# Mutating a minibinder against a DjlA domain protein

The target is the co-chaperone DjlA N-terminal domain-containing protein from Oscillatoriales, possibly just one domain of it.

Target sequence: MNAKEMDAARKRAANWYYQDTWGWEPEDIPPTEVHSTFLKAQLIAANGDGKLAPEERQWALGRAATVGYPEDLLQELEDYKADEDIAEVISQTETTNKSRKSVIYFAIKASAADGVYHDQEKKVVRHAAAALGISEDVVEEIEKLCAEEELLKEKRIQLLFPDGSPAAH

Starting minibinder: SEEARRREAQKQLRRLKRALEKARSVMSADDEGFKERVASILRDILRLVERKPPSPEKEEKIRLIEELLAEL

Folding the sequences together gives this model.
Amino acid sequence: MNAKEMDAARKRAANWYYQDTWGWEPEDIPPTEVHSTFLKAQLIAANGDGKLAPEERQWALGRAATVGYPEDLLQELEDYKADEDIAEVISQTETTNKSRKSVIYFAIKASAADGVYHDQEKKVVRHAAAALGISEDVVEEIEKLCAEEELLKEKRIQLLFPDGSPAAH
Amino acid sequence: SEEARRREAQKQLRRLKRALEKARSVMSADDEGFKERVASILRDILRLVERKPPSPEKEEKIRLIEELLAEL
């Protein structure tokens, strides 16, 4: 696949994702230049003490890949230490600065990627939220939303693929 | 293979346990709306699990779901 075909494929993925997930038209999709900043902020928010679990990183990078982030950016962030000041990072672009709640939402999803959302992960998320000016009540609303989404995912799996992948042997 | 089926069943059980624990970890005593939404989803999951053939994993899934429902 040549570079033009790869760029077209990423554009198709992004258009699908943003319309399916948020209802946004292609004209309203965040520009490519903000991808690095948003992904860094998400990783910082999930990280806490500099020990981001591999599952959390791979969740974040996996979603970014499906949304159409360029491969060279994903490779760059494979070993990103996530030790920067989240408020400074999120403020680097106007688009990311307006995305503070969604950074917390995706950080919660990434923090729970290994299936455990313990008191330590809750503290990490709250530290990031405080730095971003997001109230405890809003964090709690986001946490409850994420928990409901996880239960609905279990419902979907039980309904559609209760025995696992149909391709498994 | 029998071993592959057993591993898949155990994986699914672990995933369910994680989803239930996430709901518990964010539960607040005075949020009746959240409790009702969780209960509604859990009843739907329970109905689907109950349709499955008997297995130890099925019975454990039922036990875990009913335990959380009783706490709500």

All structures here were modelled, and every statement about binding comes from computation, not measurement.

## A4Q and K22F

The first variant, A4Q with K22F, was predicted to bind more tightly than the starting design. In the binder's first helix, Lys22 had rested against the target's Ala112 and Tyr117. Phe22 kept both and also reached Ile108, Cys146, Ala147 and Glu150, a largely nonpolar pocket suited to an aromatic ring. Binder Gln4 packed against target His169, which alanine had only grazed. The ring probably mattered more, though the mutations were not separated. This variant became the parent sequence.

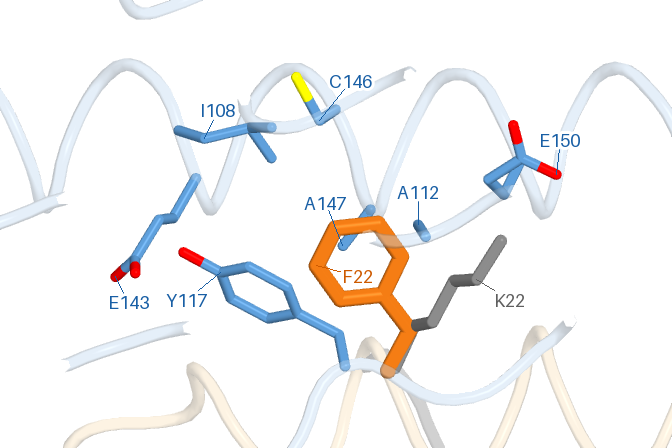
K22F, with the old side chain gray, the new one orange, and target residues including Ile108, Ala112 and Tyr117 blue. The close-ups each come from a single predicted structure, whose polar contacts are dashed; the text goes by what most predictions agree on, which may be fewer bonds.

## S25T and D31E

S25T with D31E gave a far poorer predicted binder. Binder Thr25 kept the backbone hydrogen bond to target Lys122 and added one to Tyr117's backbone. In the binder's loop, Glu31 preserved aspartate's salt bridge to target Lys144, but nearby Ser28 lost its hydrogen bond to that lysine. The longer acid may have crowded the loop.

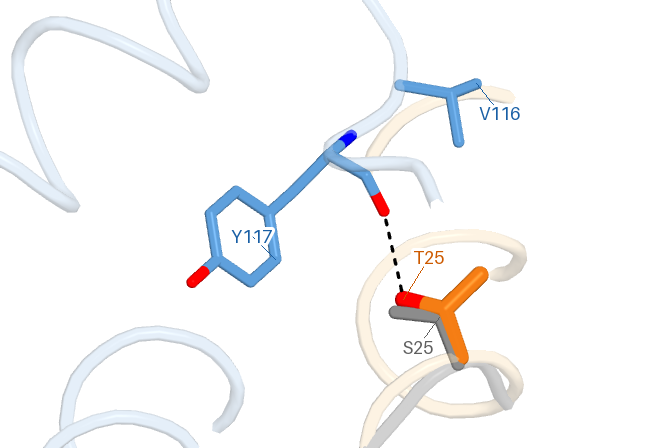
S25T beside target Val116 and Tyr117.

## Q12I and L20M

Predicted binding was essentially unchanged by Q12I and L20M, so the parent sequence stayed. Binder Gln12 had hydrogen-bonded to target Gln158 and the backbone of Pro162. Isoleucine instead packed against Ile157 and Asp163, perhaps an even trade. Binder Met20, like leucine, only brushed target Leu151.

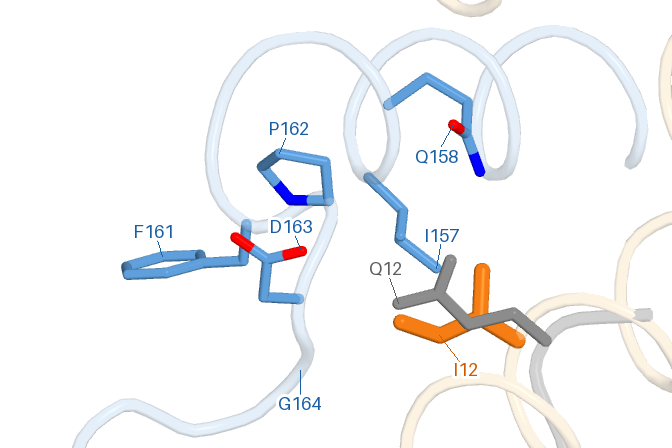
Q12I near target Ile157, Gln158, Pro162 and Asp163.

## L20F and S28K

Combining L20F and S28K produced a better predicted binder. Loop residue 28 exchanged serine's hydrogen bond to target Lys144 for a salt bridge to Glu140. Binder Phe20 still scarcely met target Leu151, but its neighbor Ala19 now packed there, and binder Arg18 gained a hydrogen bond to the backbone of target Asp114. The ring may have acted indirectly by shifting the helix. Both mutations entered the parent sequence.

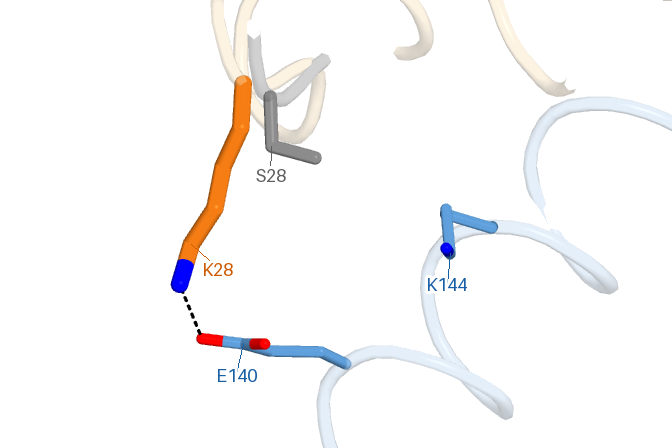
S28K with target Glu140 and Lys144.

## Q12T and D31Q

With Q12T and D31Q, the binder was predicted to bind much more weakly. Binder Thr12 hydrogen-bonded to target Gln158 instead of Pro162's backbone. Neutral Gln31 lost the salt bridge to target Lys144 and hardly reached it. Since position 12 had tolerated isoleucine, the missing charge was the likelier cause.

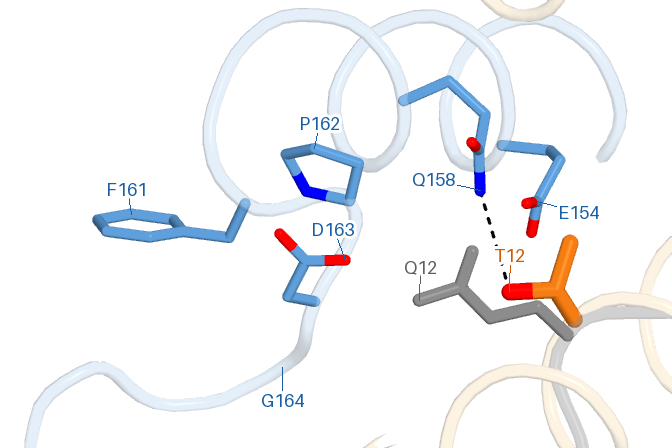
Q12T near target Gln158 and Pro162.

## K28S and L68M

Reverting through K28S while adding L68M made no appreciable difference to predicted binding, and neither was kept. Binder Ser28 gave up the salt bridge to target Glu140, while position 68, in the third helix, made no lasting target contact with either side chain. The bridge therefore seemed dispensable, suggesting that Phe20 had contributed to the earlier gain.

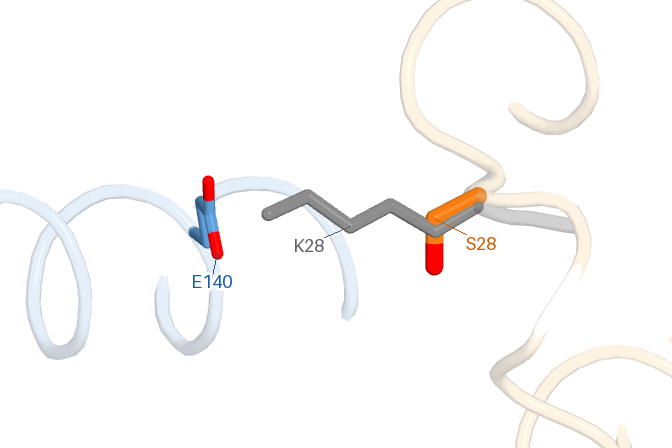
K28S opposite target Glu140.

## V26A and R37K

The V26A and R37K variant was a poorer predicted binder. Binder Ala26 still touched target Glu143 and Lys144 but lost valine's contact with Tyr117. In the binder's second helix, Arg37 had formed a salt bridge with target Glu148, which the shorter lysine barely reached. Either loss could have mattered.

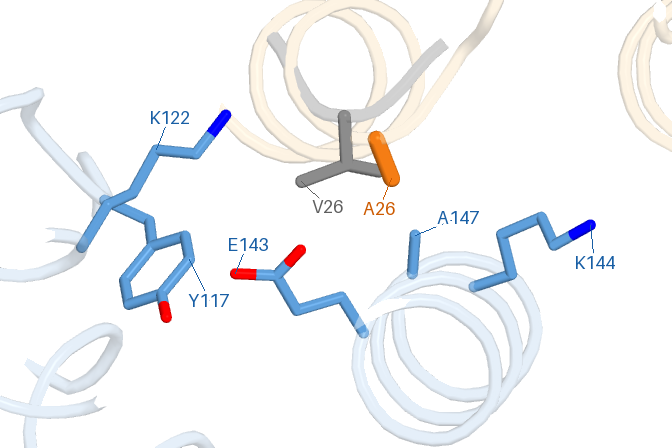
V26A among target Tyr117, Glu143 and Lys144.

## D44R and I45N

D44R and I45N together were predicted to bind far more weakly. Binder Asp44 had paired with target Lys155, so arginine put like charges side by side. Binder Ile45 had lain against target Glu154, Lys155 and Gln158, whereas polar asparagine retained only Gln158. Repulsion and lost packing plausibly added up.

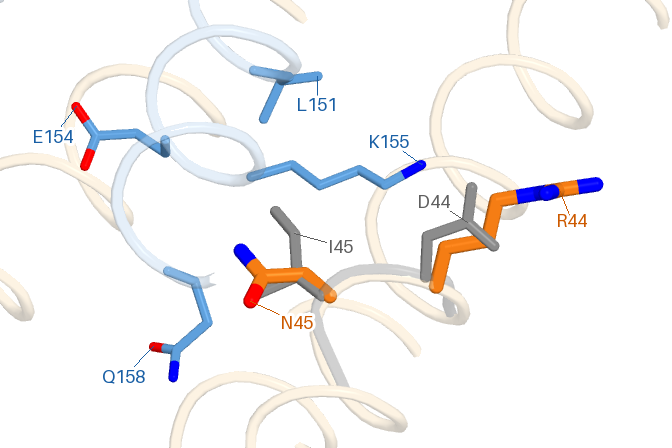
I45N and D44R facing target Glu154, Lys155 and Gln158.

## R15I and F34L

A much poorer predicted binder resulted from R15I with F34L. Binder Ile15 still touched target Glu154 but could not form arginine's salt bridge. Binder Leu34 met target Lys144 and Glu148 as phenylalanine had, though the smaller side chain may have covered their hydrocarbon stems less well.

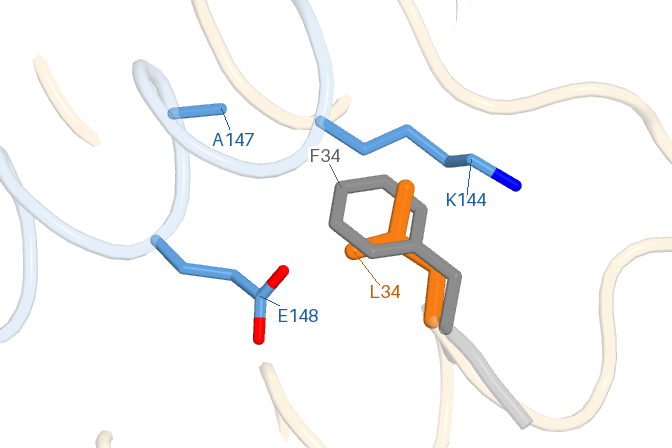
F34L against target Lys144 and Glu148.

## R37K and L48E

Paired with L48E, R37K again gave a variant predicted to bind more weakly. Binder Lys37 once more lost the bridge to target Glu148. Binder Glu48 dropped leucine's contact with target Gln158 and placed a charge beside nonpolar Leu159. The repeated decline cast suspicion on R37K without isolating it.

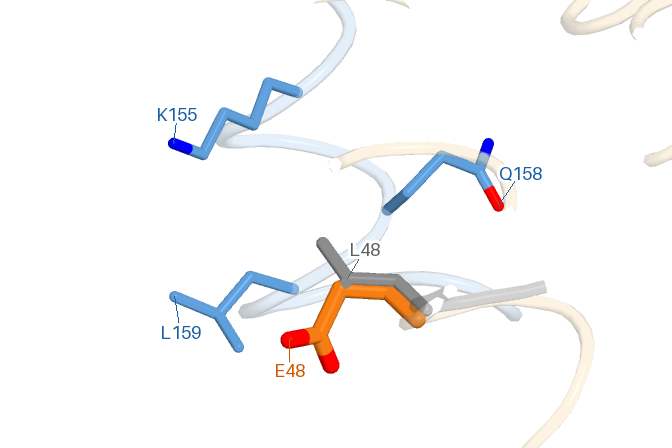
L48E beside target Gln158 and Leu159.

## Q12I and I41L

Q12I returned alongside I41L, and the variant was a poorer predicted binder. Binder Ile12 traded the hydrogen bond to target Pro162's backbone for packing on Asp163 and Gly164. Binder Leu41 kept isoleucine's target partners, Glu148, Leu151 and Leu152. Because Q12I had seemed harmless in an earlier parent sequence, leucine's different branching may have been responsible, although the contacts did not show it.

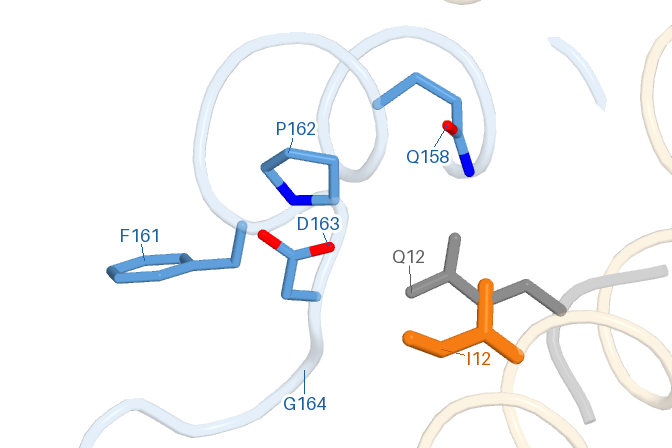
Q12I near target Pro162, Asp163 and Gly164.

## A19F and V38P

The variant carrying A19F and V38P was a far poorer predicted binder, and its placement on the target was too uncertain to read contacts from. Binder Ala19 had sat against target Glu150 and Leu151, and binder Val38 against Leu151. A ring may not have fitted in alanine's space, and proline may have disrupted the second helix.

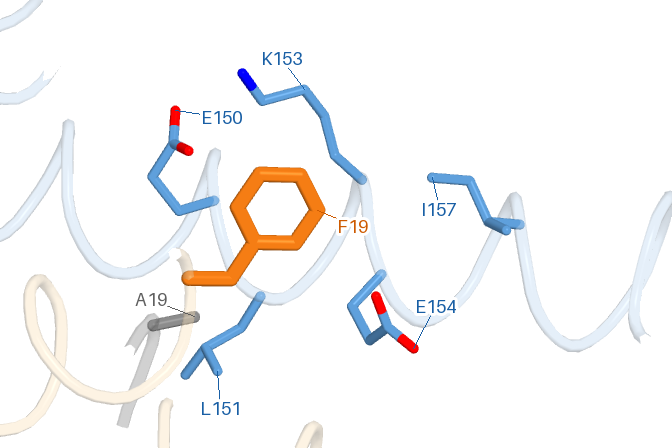
A19F in an uncertain model, near target Glu150 and Leu151.

## A23V and I45V

After A23V and I45V, the design was predicted to bind more weakly. Binder Val23 packed on target Leu151, which alanine had only skimmed, but binder Ala19 lost touch with Glu150 and Leu151, as if pushed away. Binder Val45 kept target Lys155 while losing Glu154 and Gln158. As with asparagine, a smaller side chain here covered less of the target.

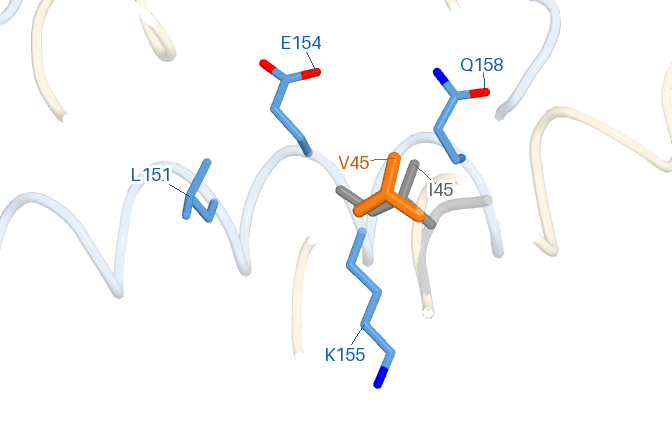
I45V facing target Glu154, Lys155 and Gln158.

## F22Y and D31E

F22Y with D31E was predicted to bind far more weakly. Binder Tyr22 touched the same pocket residues as phenylalanine, and binder Glu31 still bridged to target Lys144, so the contacts offered little explanation. Burying a hydroxyl may have been costly, but every variant replacing Asp31 had fallen sharply, hinting that both its length and charge mattered.

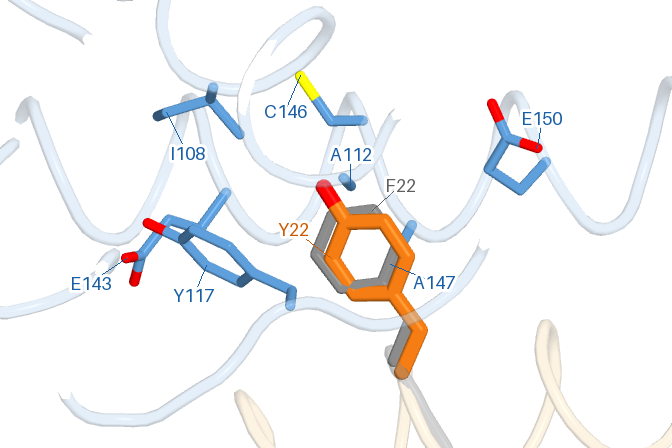
F22Y among target Ala112, Tyr117, Cys146 and Ala147.

## F22W and V38A

F22W and V38A made a poorer predicted binder. Binder Trp22 retained the pocket contacts and also reached target Ile108, while binder Ala38 largely lost valine's packing on target Leu151. That gap may explain the decline, or the larger ring may have fitted less comfortably.

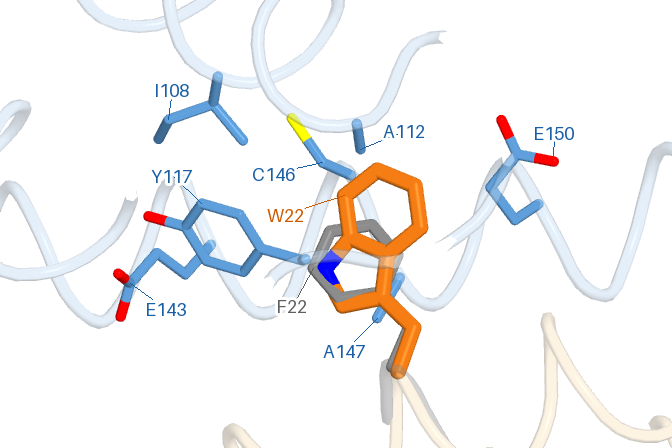
F22W among target Ile108, Ala112 and Tyr117.

## The final design

The best design carried A4Q, L20F, K22F and S28K. It was a far better predicted binder than the start, with a confidently modelled interface.

Final sequence: SEEQRRREAQKQLRRLKRAFEFARSVMKADDEGFKERVASILRDILRLVERKPPSPEKEEKIRLIEELLAEL

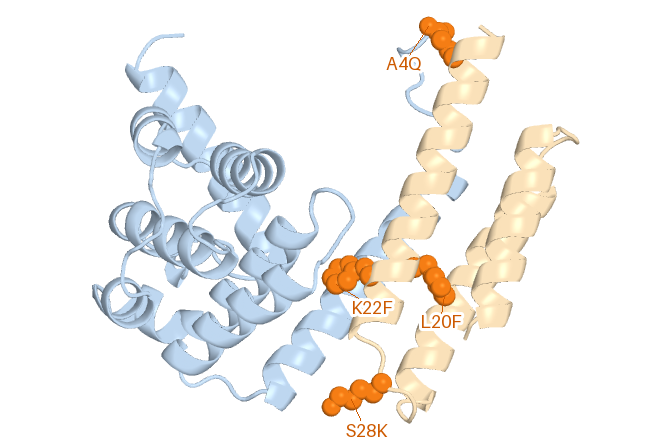
The final complex, with the target pale blue, the binder pale orange and the changed side chains as orange spheres.

## What the target wants

Mutations came in pairs, so preferences at single positions remain inferences. The predictions favor phenylalanine at binder position 22, in the pocket around target Ala112, Tyr117, Cys146 and Ala147. Around target Leu151, they favor small binder Ala19 and Ala23, branched Val38 and Ile41, and possibly Phe20. Binder Val26, Phe34, Ile45 and Leu48 extend the nonpolar packing along the target's helix.

They also favor matched charges: binder Arg15 with target Glu154, Asp31 with Lys144, Arg37 with Glu148, and Asp44 with Lys155. Binder positions 12 and 28 appear more forgiving. The predictions argue against replacing Asp31, even with glutamate, facing Lys155 with a positive charge, shrinking the packing residues or making them polar, crowding position 19, and putting proline in the second helix.